The target is an XRE family transcriptional regulator from the Microgenomates group, or possibly one domain of it: MDKKEWEVQAKKFGRKLAMLRTERKVTQEDLSWGMQVDRTYISLLERGLRNPTLKRLWQISKVLKVPLTELVKF

The starting binder is an antibody Fv, with a heavy chain and a light chain: VH: QVQLVQSGAEVKKPGSSVKVSCKASGYTFTSYATHWVRQAPGQGLEWIGVILANIDVTAYNQKFKGRATITADKSTSTAYMELSSLRSEDTAVYYCARGDRPSSRYDNLLDVWGQGTLVTVSS VL: QIQLTQSPSSLSASVGDRVTITCSASSSVEYIYWYQQKPGKAPKAWIYKTSNLASGVPSRFSGSGSGTDYTLTISSLQPEDFATYYCQQNEGQIITFGGGTKVEIK

Predicted starting complex, target first:
């Protein structure tokens, strides 16, 4: 996989996550509490600077009450 | 005035459950986190968990995961903590506390505390 | 989860003394929070984000530190400062407290 291609996808996911989160009036820190992750993790993820595991995606879907299938449509 | 008022003291037998209530007044309940902290006699403070009532999100100290259940009723501005399978070492004063809103990286200072609820577990 | 070790566990000092309480974390934390608790009472917020005094806290109190090593200092101990002081951290959105430091006035 081209490194540039992945960077594009990671940023697309980050923007999708920010949109879903803000639509639900959930702050980055609220989400970090629900996932019990460091407060900066959500910010880095939304900037395309982290590659979330399947477990992390599942946690996000539970906190935001969004189906995992919707979360991964970016 | 901002305050948290807790339910009264309880005496329980081992193996039973207890549910402590915490009613918030003087502030918008859904704008703050509500934490639960306990203190065994002569001992220090131990965090149990938290609820963010606006989005119904909970997090727990791993020690209590599976035994503690934190809930909230937004219509009455009341948080609850239920602890099951009680043992004598669960004898403690149980506090609820308001966590400051974290929206500006300002964190979870526990700035307002309830009066505490003594739960005694004895055979 | 991060363990906080407070030192000393108790101390006695005279009115006017400078008192320093330490809080050591098992790994680096961003901030330490402090609470004052008097016998039979709920804890009170005292210092937040390492060095900021909570509302109503006298200016003789200060907090400092970084990484793993943090302190609470009382510049001139007063009779009303008799209490137990607890440090707290919340890295990874898991709260832990120190074991407490009991301050007694001679």
């Amino acid at each position: 996989m081209d490194k540039k291609e992945w960077e594009v996808q990671a940023k697309k996911f980050g923007r999708k996550l920010a949109m879903l989160r803000t639509e639900r009036k959930v702050t980055q820190e609220d989400l970090s509490w629900g996932m019990q992750v460091d407060r900066t993790y959500i910010s880095l993820l939304e900037r395309g600077l982290r590659n979330p595991t399947l477990k992390r995606l599942w946690q996000i879907s539970k906190v935001l009450k969004v189906p995992l299938t919707e979360l991964v449509k970016f | 005035q901002v305050q948290l008022v807790q339910s009264g003291a309880e005496v329980k037998k081992p193996g039973s459950s207890v549910k402590v209530s915490c009613k918030a007044s003087g502030y918008t309940f859904t704008s703050y986190a509500t934490h639960w902290v306990r203190q065994a006699p002569g001992q220090g403070l131990e965090w149990i968990g938290v609820i963010l009532a606006n989005i119904d999100v909970t997090a727990y100290n791993q020690k209590f995961k599976g035994r503690a259940t934190i809930t909230a009723d937004k219509s009455t501005s009341t948080a609850y903590m239920e602890l099951s399978s009680l043992r004598s070492e669960d004898t403690a004063v149980y506090y609820c506390a308001r966590g400051d809103r974290p929206s500006s990286r300002y964190d979870n200072l526990l700035d307002v505390w309830g009066q505490g609820t003594l739960v005694t577990v004895s055979s | 989860q991060i363990q906080l070790t407070q030192s000393p566990s108790s101390l006695s000092a005279s009115v006017g003394d400078r008192v320093t309480i330490t809080c050591s974390a098992s790994s680096s934390v961003e901030y330490i929070y402090w609470y004052q608790q008097k016998p039979g009472k709920a804890p009170k917020a005292w210092i937040y984000k390492t060095s900021n005094l909570a509302s109503g806290v006298p200016s003789r109190f200060s907090g400092s530190g970084s990484g793993t090593d943090y302190t609470l200092t009382i510049s001139s101990l007063q009779p009303e400062d008799f209490a137990t002081y607890y440090c707290q951290q919340n890295e990874g959105q898991i709260i832990t407290f120190g074991g407490g430091t009991k301050v007694e006035i001679k």

The site is a patch of helix and loop around target Trp33, with acidic Glu29, Asp30 and Asp38 and polar Ser32 and Gln36 nearby. Heavy-chain His35, Trp47, Val50 and Leu52 and light-chain Gln93 and Ile95 all rest against the target tryptophan. Numbering runs sequentially along each chain and follows no antibody scheme.

All structures and outcomes here are computed, not measured in an experiment. Each variant is built on and compared with the template, the best design so far.

What happens with light-chain Gly92→Asn, in CDR-L3?

Prediction: The variant is about as likely to bind as the template, by the model. Glycine only brushes target Gln36, Val37 and Asp38, while asparagine makes a hydrogen bond to the backbone of Asp38. The new bond brings no clear gain, perhaps because both partners give up water to form it. Glycine stays.

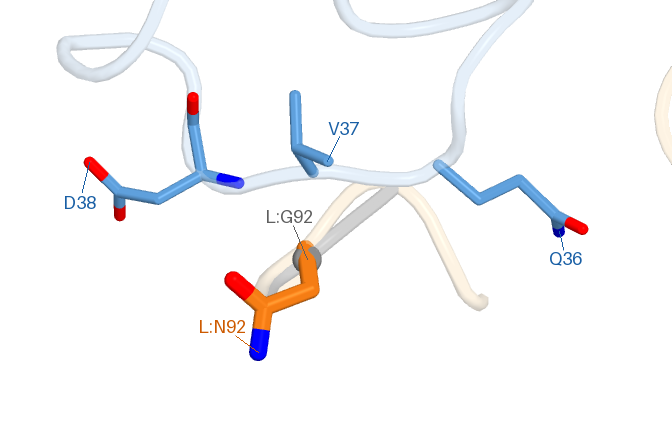
Light-chain Gly92→Asn beside target Gln36, Val37 and Asp38, with the old residue in gray, the new in orange and the target in blue. The close-ups each come from a single predicted structure, whose polar contacts are dashed; the description keeps to bonds found in a majority of the models.

How does light-chain Gly92→Val compare?

Prediction: Predicted affinity is essentially unchanged. A small, branched hydrophobic group replaces glycine at its loose contact with the target loop, but the model cannot place this variant reliably, so its contacts are unknown. The template is kept.

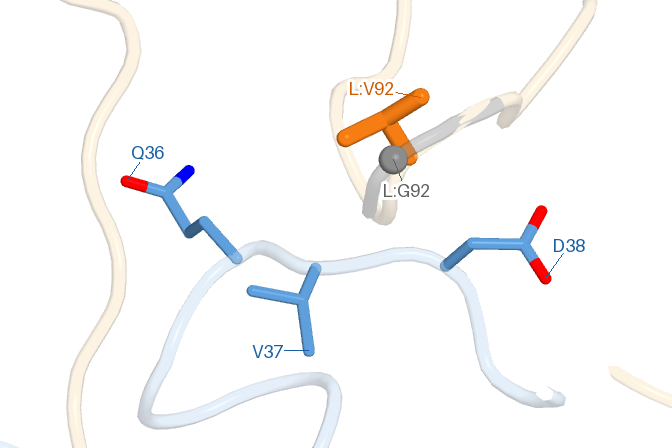
Light-chain Gly92→Val near target Gln36, Val37 and Asp38.

What about heavy-chain Leu52→Ile/Asp107→Ile/Asn108→Asp together with light-chain Gln93→Gly?

Prediction: This combination is inferior by the score and is dropped. In the template, light-chain Gln93 lies against target Ser32 and Trp33 and hydrogen-bonds to both, a job for which glycine has no side chain. Heavy-chain Leu52 rests on target Asp30 and Trp33, while heavy-chain Asp107 and Asn108 graze target Glu29. Losing the glutamine is a plausible cost, but there is no dependable pose and no mutation can be singled out.

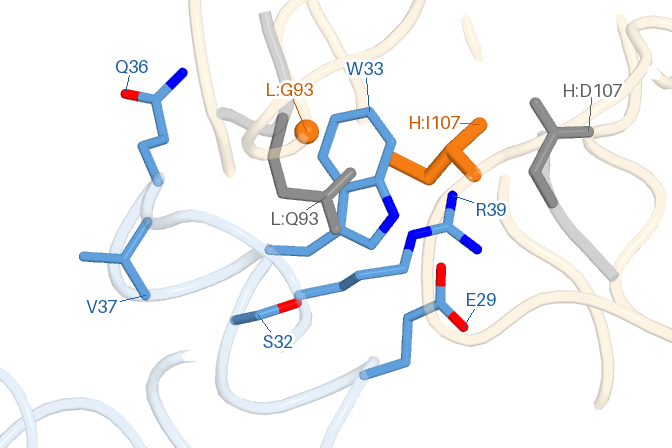
Light-chain Gln93→Gly and heavy-chain Asp107→Ile, overlaid on the template's pose near target Glu29, Ser32, Trp33 and Arg39.

What does heavy-chain Leu52→Gln do in CDR-H2?

Prediction: Predicted affinity is lower, so leucine remains. It offers a nonpolar surface to target Asp30 and Trp33, and a polar amide probably makes a poorer neighbor for the tryptophan ring. That is an inference from the old contacts, since the new pose is uncertain.

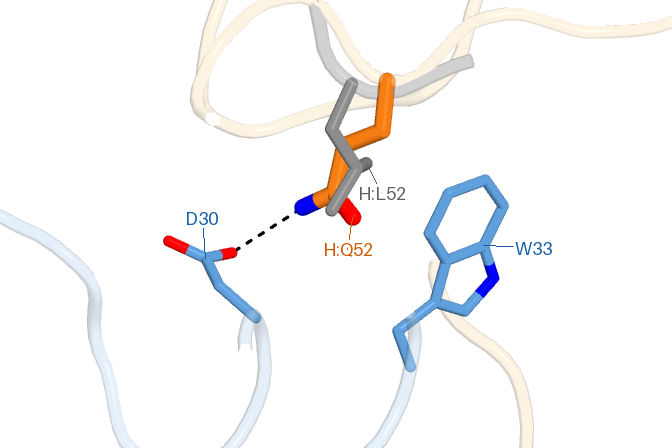
Heavy-chain Leu52→Gln next to target Asp30 and Trp33.

How does the model treat heavy-chain Arg101→Lys, in CDR-H3?

Prediction: The two designs are about level by the score. Arginine forms a salt bridge with target Asp30. Lysine preserves the positive charge, which may be enough, though the structure is too uncertain to show whether the bridge survives. The template keeps arginine.

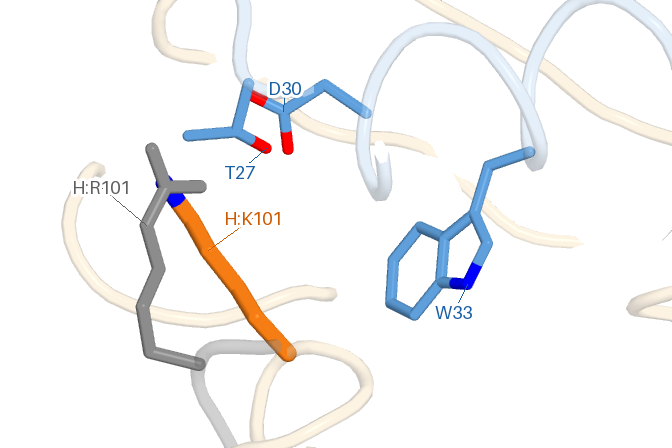
Heavy-chain Arg101→Lys with target Thr27, Asp30 and Trp33.

What follows from light-chain Gln93→Ile?

Prediction: By the model, this variant is less likely to bind, and it is set aside. Glutamine combines packing with hydrogen bonds at target Ser32 and Trp33, and also has a backbone hydrogen bond with target Gln36. No reliable pose emerges for isoleucine, but its side chain cannot hydrogen-bond, which suggests that hydrophobic bulk alone is insufficient here.

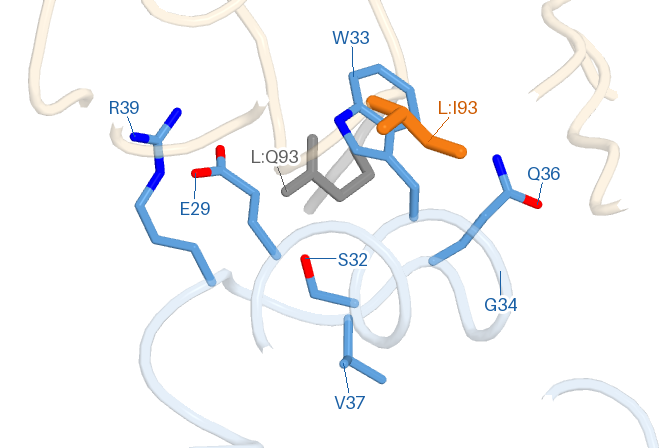
Light-chain Gln93→Ile, placed on the template's pose among target Ser32, Trp33 and Gln36.

What comes of the aromatic set, heavy-chain Val57→Tyr/Ala59→Tyr/Arg105→Tyr/Asn108→Trp?

Prediction: Predicted affinity is lower, and the template stands. On the heavy chain, Ala59 sits against target Gln36, Val57 and Asn108 barely reach the target, and Arg105 has no stable contact. Large rings may crowd places that hold smaller residues, but the variant's contacts are unresolved and the cause could lie with any of the mutations.

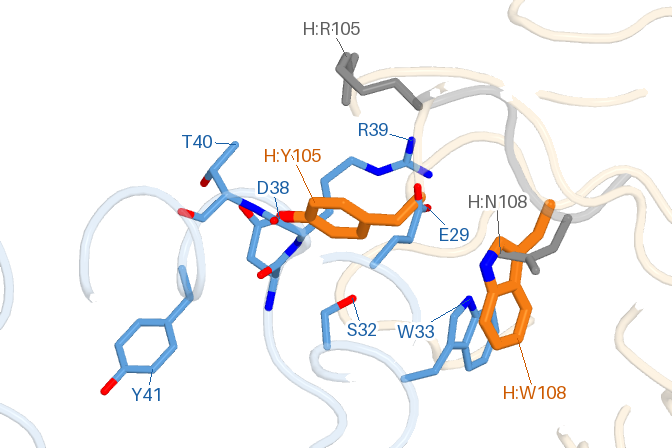
Heavy-chain Arg105→Tyr/Asn108→Trp, overlaid on the template's pose near target Glu29, Trp33, Arg39 and Tyr41.

What is the effect of light-chain Glu91→Lys, in CDR-L3?

Prediction: Predicted affinity is higher, and this variant becomes the template. Glutamate holds a negative charge close to target Asp38, which is also negative. Lysine makes only glancing contact with that aspartate, so the gain probably comes from relieving repulsion. An interface can improve without acquiring a salt bridge.

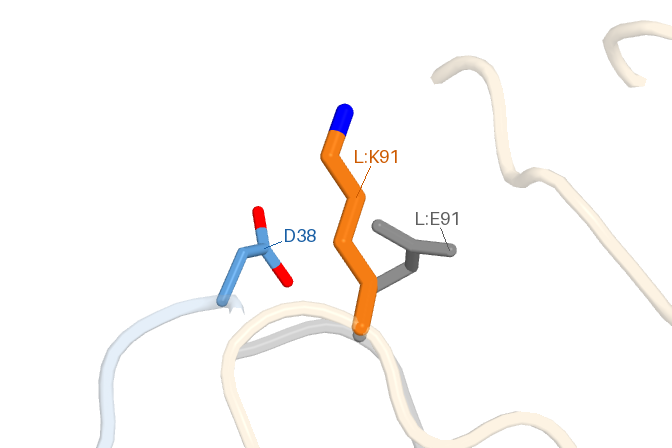
Light-chain Glu91→Lys beside target Asp38.

How does heavy-chain Asn54→Arg fare in CDR-H2?

Prediction: It is superior by the score and is carried forward. Asparagine scarcely reaches target Lys25 and Asp30. The longer arginine hydrogen-bonds to the backbone of Lys25 and forms a salt bridge with Asp30, so both its reach and its charge appear to suit this acidic stretch.

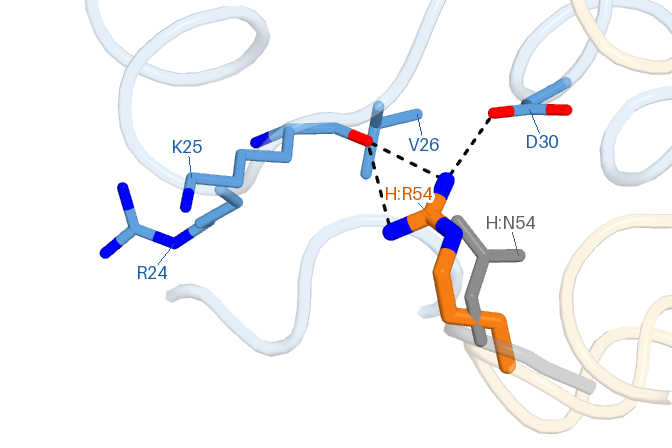
Heavy-chain Asn54→Arg with target Arg24, Lys25, Val26 and Asp30.

What does heavy-chain Val50→Ile change, in the same loop?

Prediction: The design is more likely to bind, by the model, and isoleucine joins the template. Both residues lie against target Trp33, and the extra carbon may fill the space by the ring more snugly. Meanwhile, that tryptophan loses its packing with heavy-chain Asn108 and its hydrogen bond with light-chain Gln93, so the contacts alone do not explain the gain.

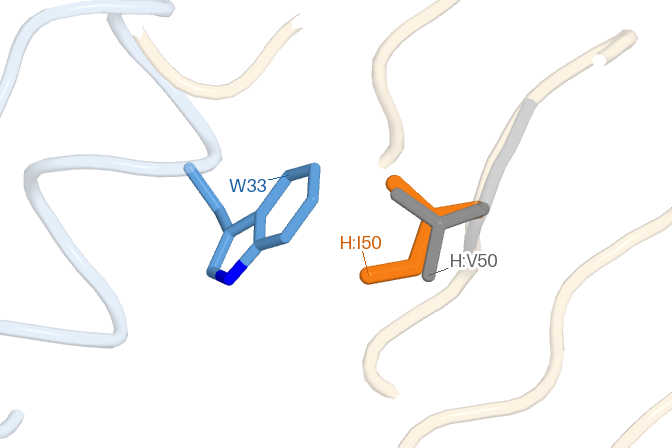
Heavy-chain Val50→Ile next to target Trp33.

What about heavy-chain Pro102→Ala, in CDR-H3?

Prediction: Predicted affinity stays about the same. In the current template, proline only skims target Thr27, Glu29 and Asp30, and alanine makes no lasting contact. Little seems to depend on that light touch. Proline is retained.

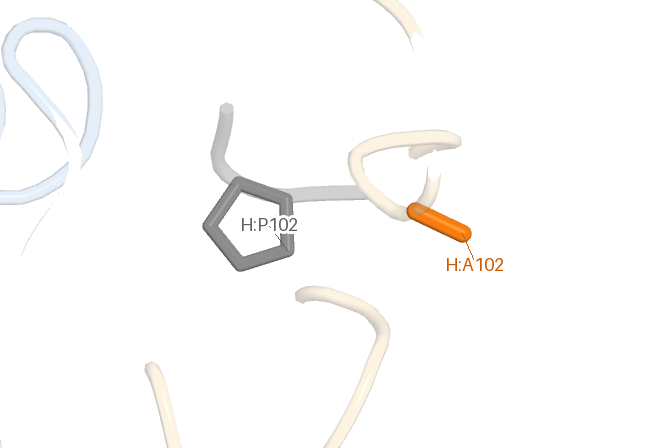
Heavy-chain Pro102→Ala, with the template laid onto the variant's pose and no target residue near enough to draw.

How does heavy-chain Ala59→Leu/Ser104→Lys do alongside light-chain Gly92→Phe/Gln93→Val?

Prediction: The variant is far less likely to bind, by the model, and is discarded. In the template, light-chain Gly92 now has a backbone hydrogen bond with target Asp38, and light-chain Gln93 engages target Ser32, Trp33 and Gln36. Hydrophobic replacements could upset this polar network. Heavy-chain Ala59, against target Gln36, and heavy-chain Ser104, grazing target Glu29, grow at the same time, and without a trustworthy pose the cause stays open.

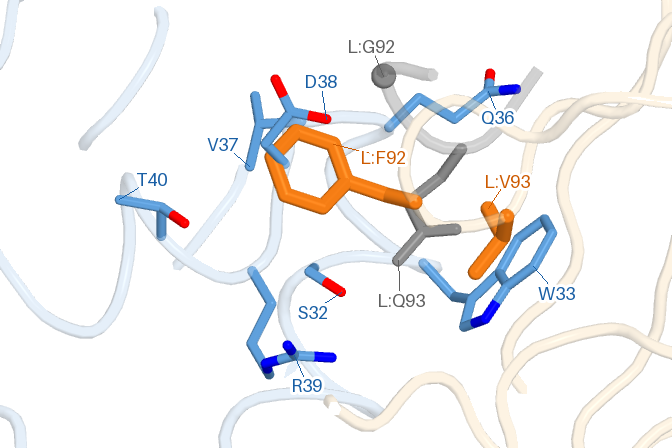
Light-chain Gly92→Phe/Gln93→Val, set on the template's pose by target Ser32, Trp33, Gln36 and Asp38.

What happens with heavy-chain Ala33→Phe, in CDR-H1?

Prediction: It is inferior by the score, so the template is unchanged. Alanine has no stable contact with the target. Phenylalanine reaches target Trp33, but heavy-chain His35 loses its own packing on that ring. In this setting, the new contact may come at the expense of a more useful one.

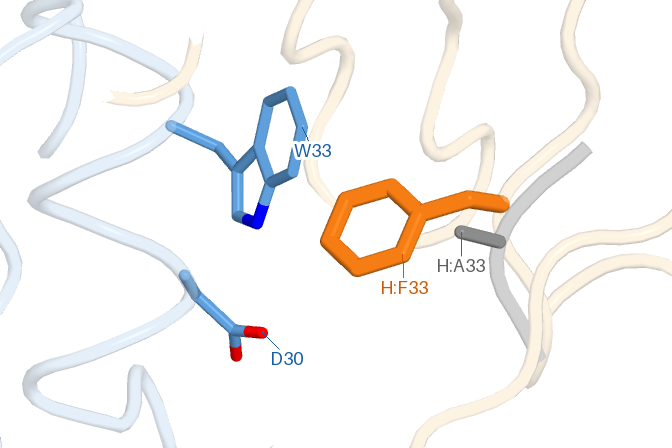
Heavy-chain Ala33→Phe near target Asp30 and Trp33.

What results from heavy-chain Arg54→Phe/Val57→His/Pro102→Arg plus light-chain Gln93→Asn?

Prediction: Predicted affinity is much lower, and none of these mutations is kept. Phenylalanine cannot reproduce the polar bonds from heavy-chain Arg54 to target Lys25 and Asp30. Asparagine is shorter than light-chain Gln93 and may fall short of target Ser32. Heavy-chain Val57 and Pro102 have only marginal contacts to lose, but the new pose is uncertain and the effects cannot be separated.

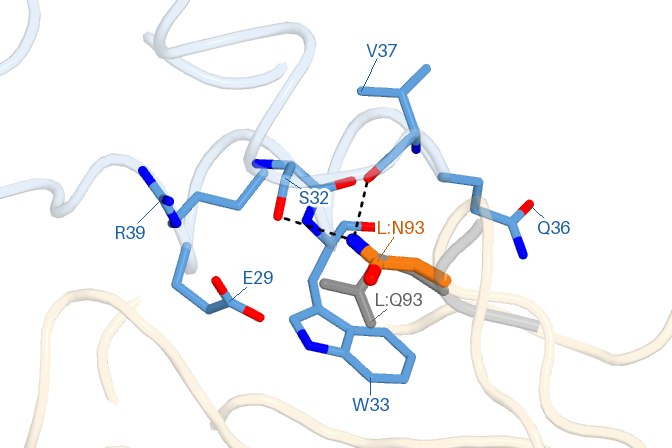
Light-chain Gln93→Asn among target Ser32, Trp33 and Gln36.

Where does heavy-chain Pro102→Val land?

Prediction: By the score, it roughly ties with the template, which stays in place. Like alanine, valine gives up proline's faint contacts with target Thr27, Glu29 and Asp30 and makes no steady ones of its own. The position appears tolerant of small nonpolar side chains.

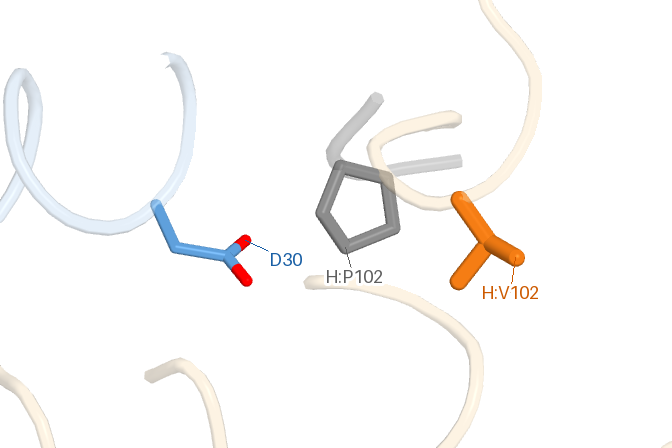
Heavy-chain Pro102→Val with target Asp30.

What about heavy-chain Ala33→Phe/Leu52→Ile/Asn108→Arg together with light-chain Ile94→Thr?

Prediction: Predicted affinity is higher, and the whole set enters the template. Heavy-chain Arg108 forms a salt bridge with target Glu29, where asparagine only brushes target Trp33. Light-chain Thr94 turns a faint contact with target Gln36 into a hydrogen bond. Heavy-chain Ile52 rests on target Asp30 and Trp33, whereas leucine by this stage covers only Asp30, and heavy-chain Phe33 reaches target Glu29 and Trp33, which alanine does not.

The same phenylalanine is unfavorable alone, but here heavy-chain His35 keeps its contact with target Trp33. The accompanying mutations may make room for the ring or simply outweigh its cost, so the credit belongs to the group.

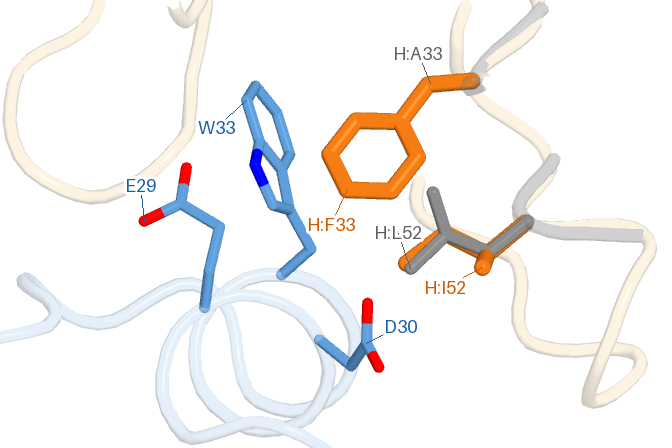
Heavy-chain Ala33→Phe/Leu52→Ile beside target Glu29, Asp30 and Trp33.

How does heavy-chain Ile52→Ala/Arg54→Asp/Thr58→Asn fare with light-chain Thr94→Val?

Prediction: This variant is less likely to bind, by the model, and is not adopted. Heavy-chain Ala52 loses the packing on target Asp30 and Trp33, and heavy-chain Asp54 loses the bonds to target Lys25 and Asp30. Light-chain Val94, lacking threonine's hydroxyl, no longer hydrogen-bonds to target Gln36. Heavy-chain position 58 grazes target Gly34 either way.

Elsewhere, heavy-chain His35 parts from target Trp33. Heavy-chain Asp56, Val57 and Arg101 pick up contacts with target Lys65, Val63 and Asp30, respectively, but these apparently do not cover the losses.

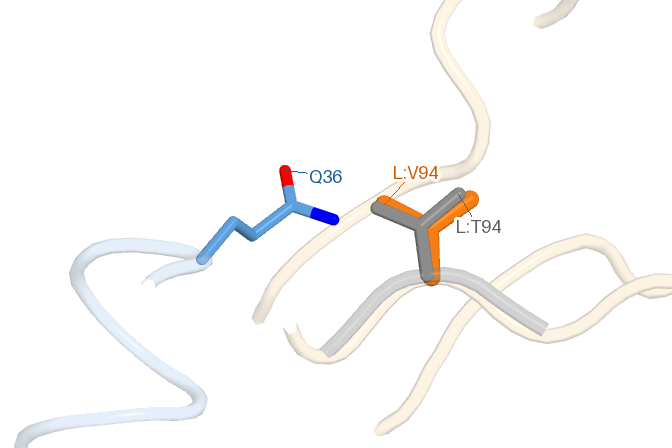
Light-chain Thr94→Val next to target Gln36.

What does heavy-chain Val57→Tyr do on its own, in CDR-H2?

Prediction: It is far inferior by the score, and valine stays. Valine lightly touches target Asp30, Gly34 and Val63. Tyrosine settles against Val63, but the binder adopts a different pose, which suggests that the ring does not fit the template's arrangement.

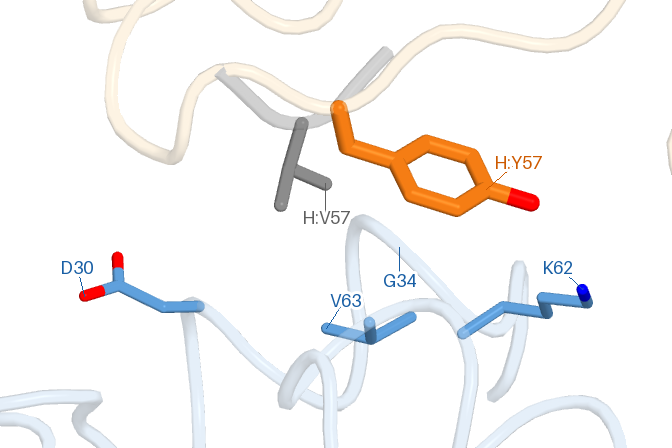
Heavy-chain Val57→Tyr with target Asp30, Gly34, Lys62 and Val63.

The best design overall carries heavy-chain Ala33→Phe/Val50→Ile/Leu52→Ile/Asn54→Arg/Asn108→Arg and light-chain Glu91→Lys/Ile94→Thr. Its predicted affinity is far higher than that of the starting binder, and the model is confident in its interface.

Its sequence is: VH: QVQLVQSGAEVKKPGSSVKVSCKASGYTFTSYFTHWVRQAPGQGLEWIGIIIARIDVTAYNQKFKGRATITADKSTSTAYMELSSLRSEDTAVYYCARGDRPSSRYDRLLDVWGQGTLVTVSS VL: QIQLTQSPSSLSASVGDRVTITCSASSSVEYIYWYQQKPGKAPKAWIYKTSNLASGVPSRFSGSGSGTDYTLTISSLQPEDFATYYCQQNKGQTITFGGGTKVEIK

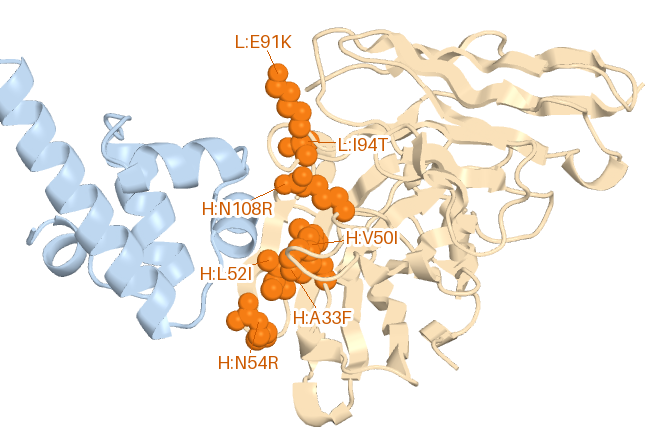
The whole final complex, with the target in pale blue, the binder in pale orange and side chains that differ from the start as orange spheres.

Against this target, the predictions favor a close, largely hydrophobic fit around target Trp33. Heavy-chain Phe33, His35, Trp47, Ile50 and Ile52 and light-chain Ile95 supply it, although the phenylalanine is supported only in combination with other mutations. Heavy-chain Ile55 extends the interface to target Val26 and Lys65.

They also favor positive charge facing the target's acids: heavy-chain Arg54 at Asp30, light-chain Lys91 near Asp38 and, as part of a group, heavy-chain Arg108 at Glu29. Target Ser32 and Gln36 are matched by hydrogen-bonding side chains, light-chain Gln93 and Thr94. Every variant that replaces that glutamine has lower predicted affinity.

The model disfavors an acid at light-chain position 91, polar glutamine at heavy-chain position 52 and a bulky tyrosine at heavy-chain position 57. An added contact is also best avoided when it displaces a neighbor from target Trp33 or shifts the whole pose.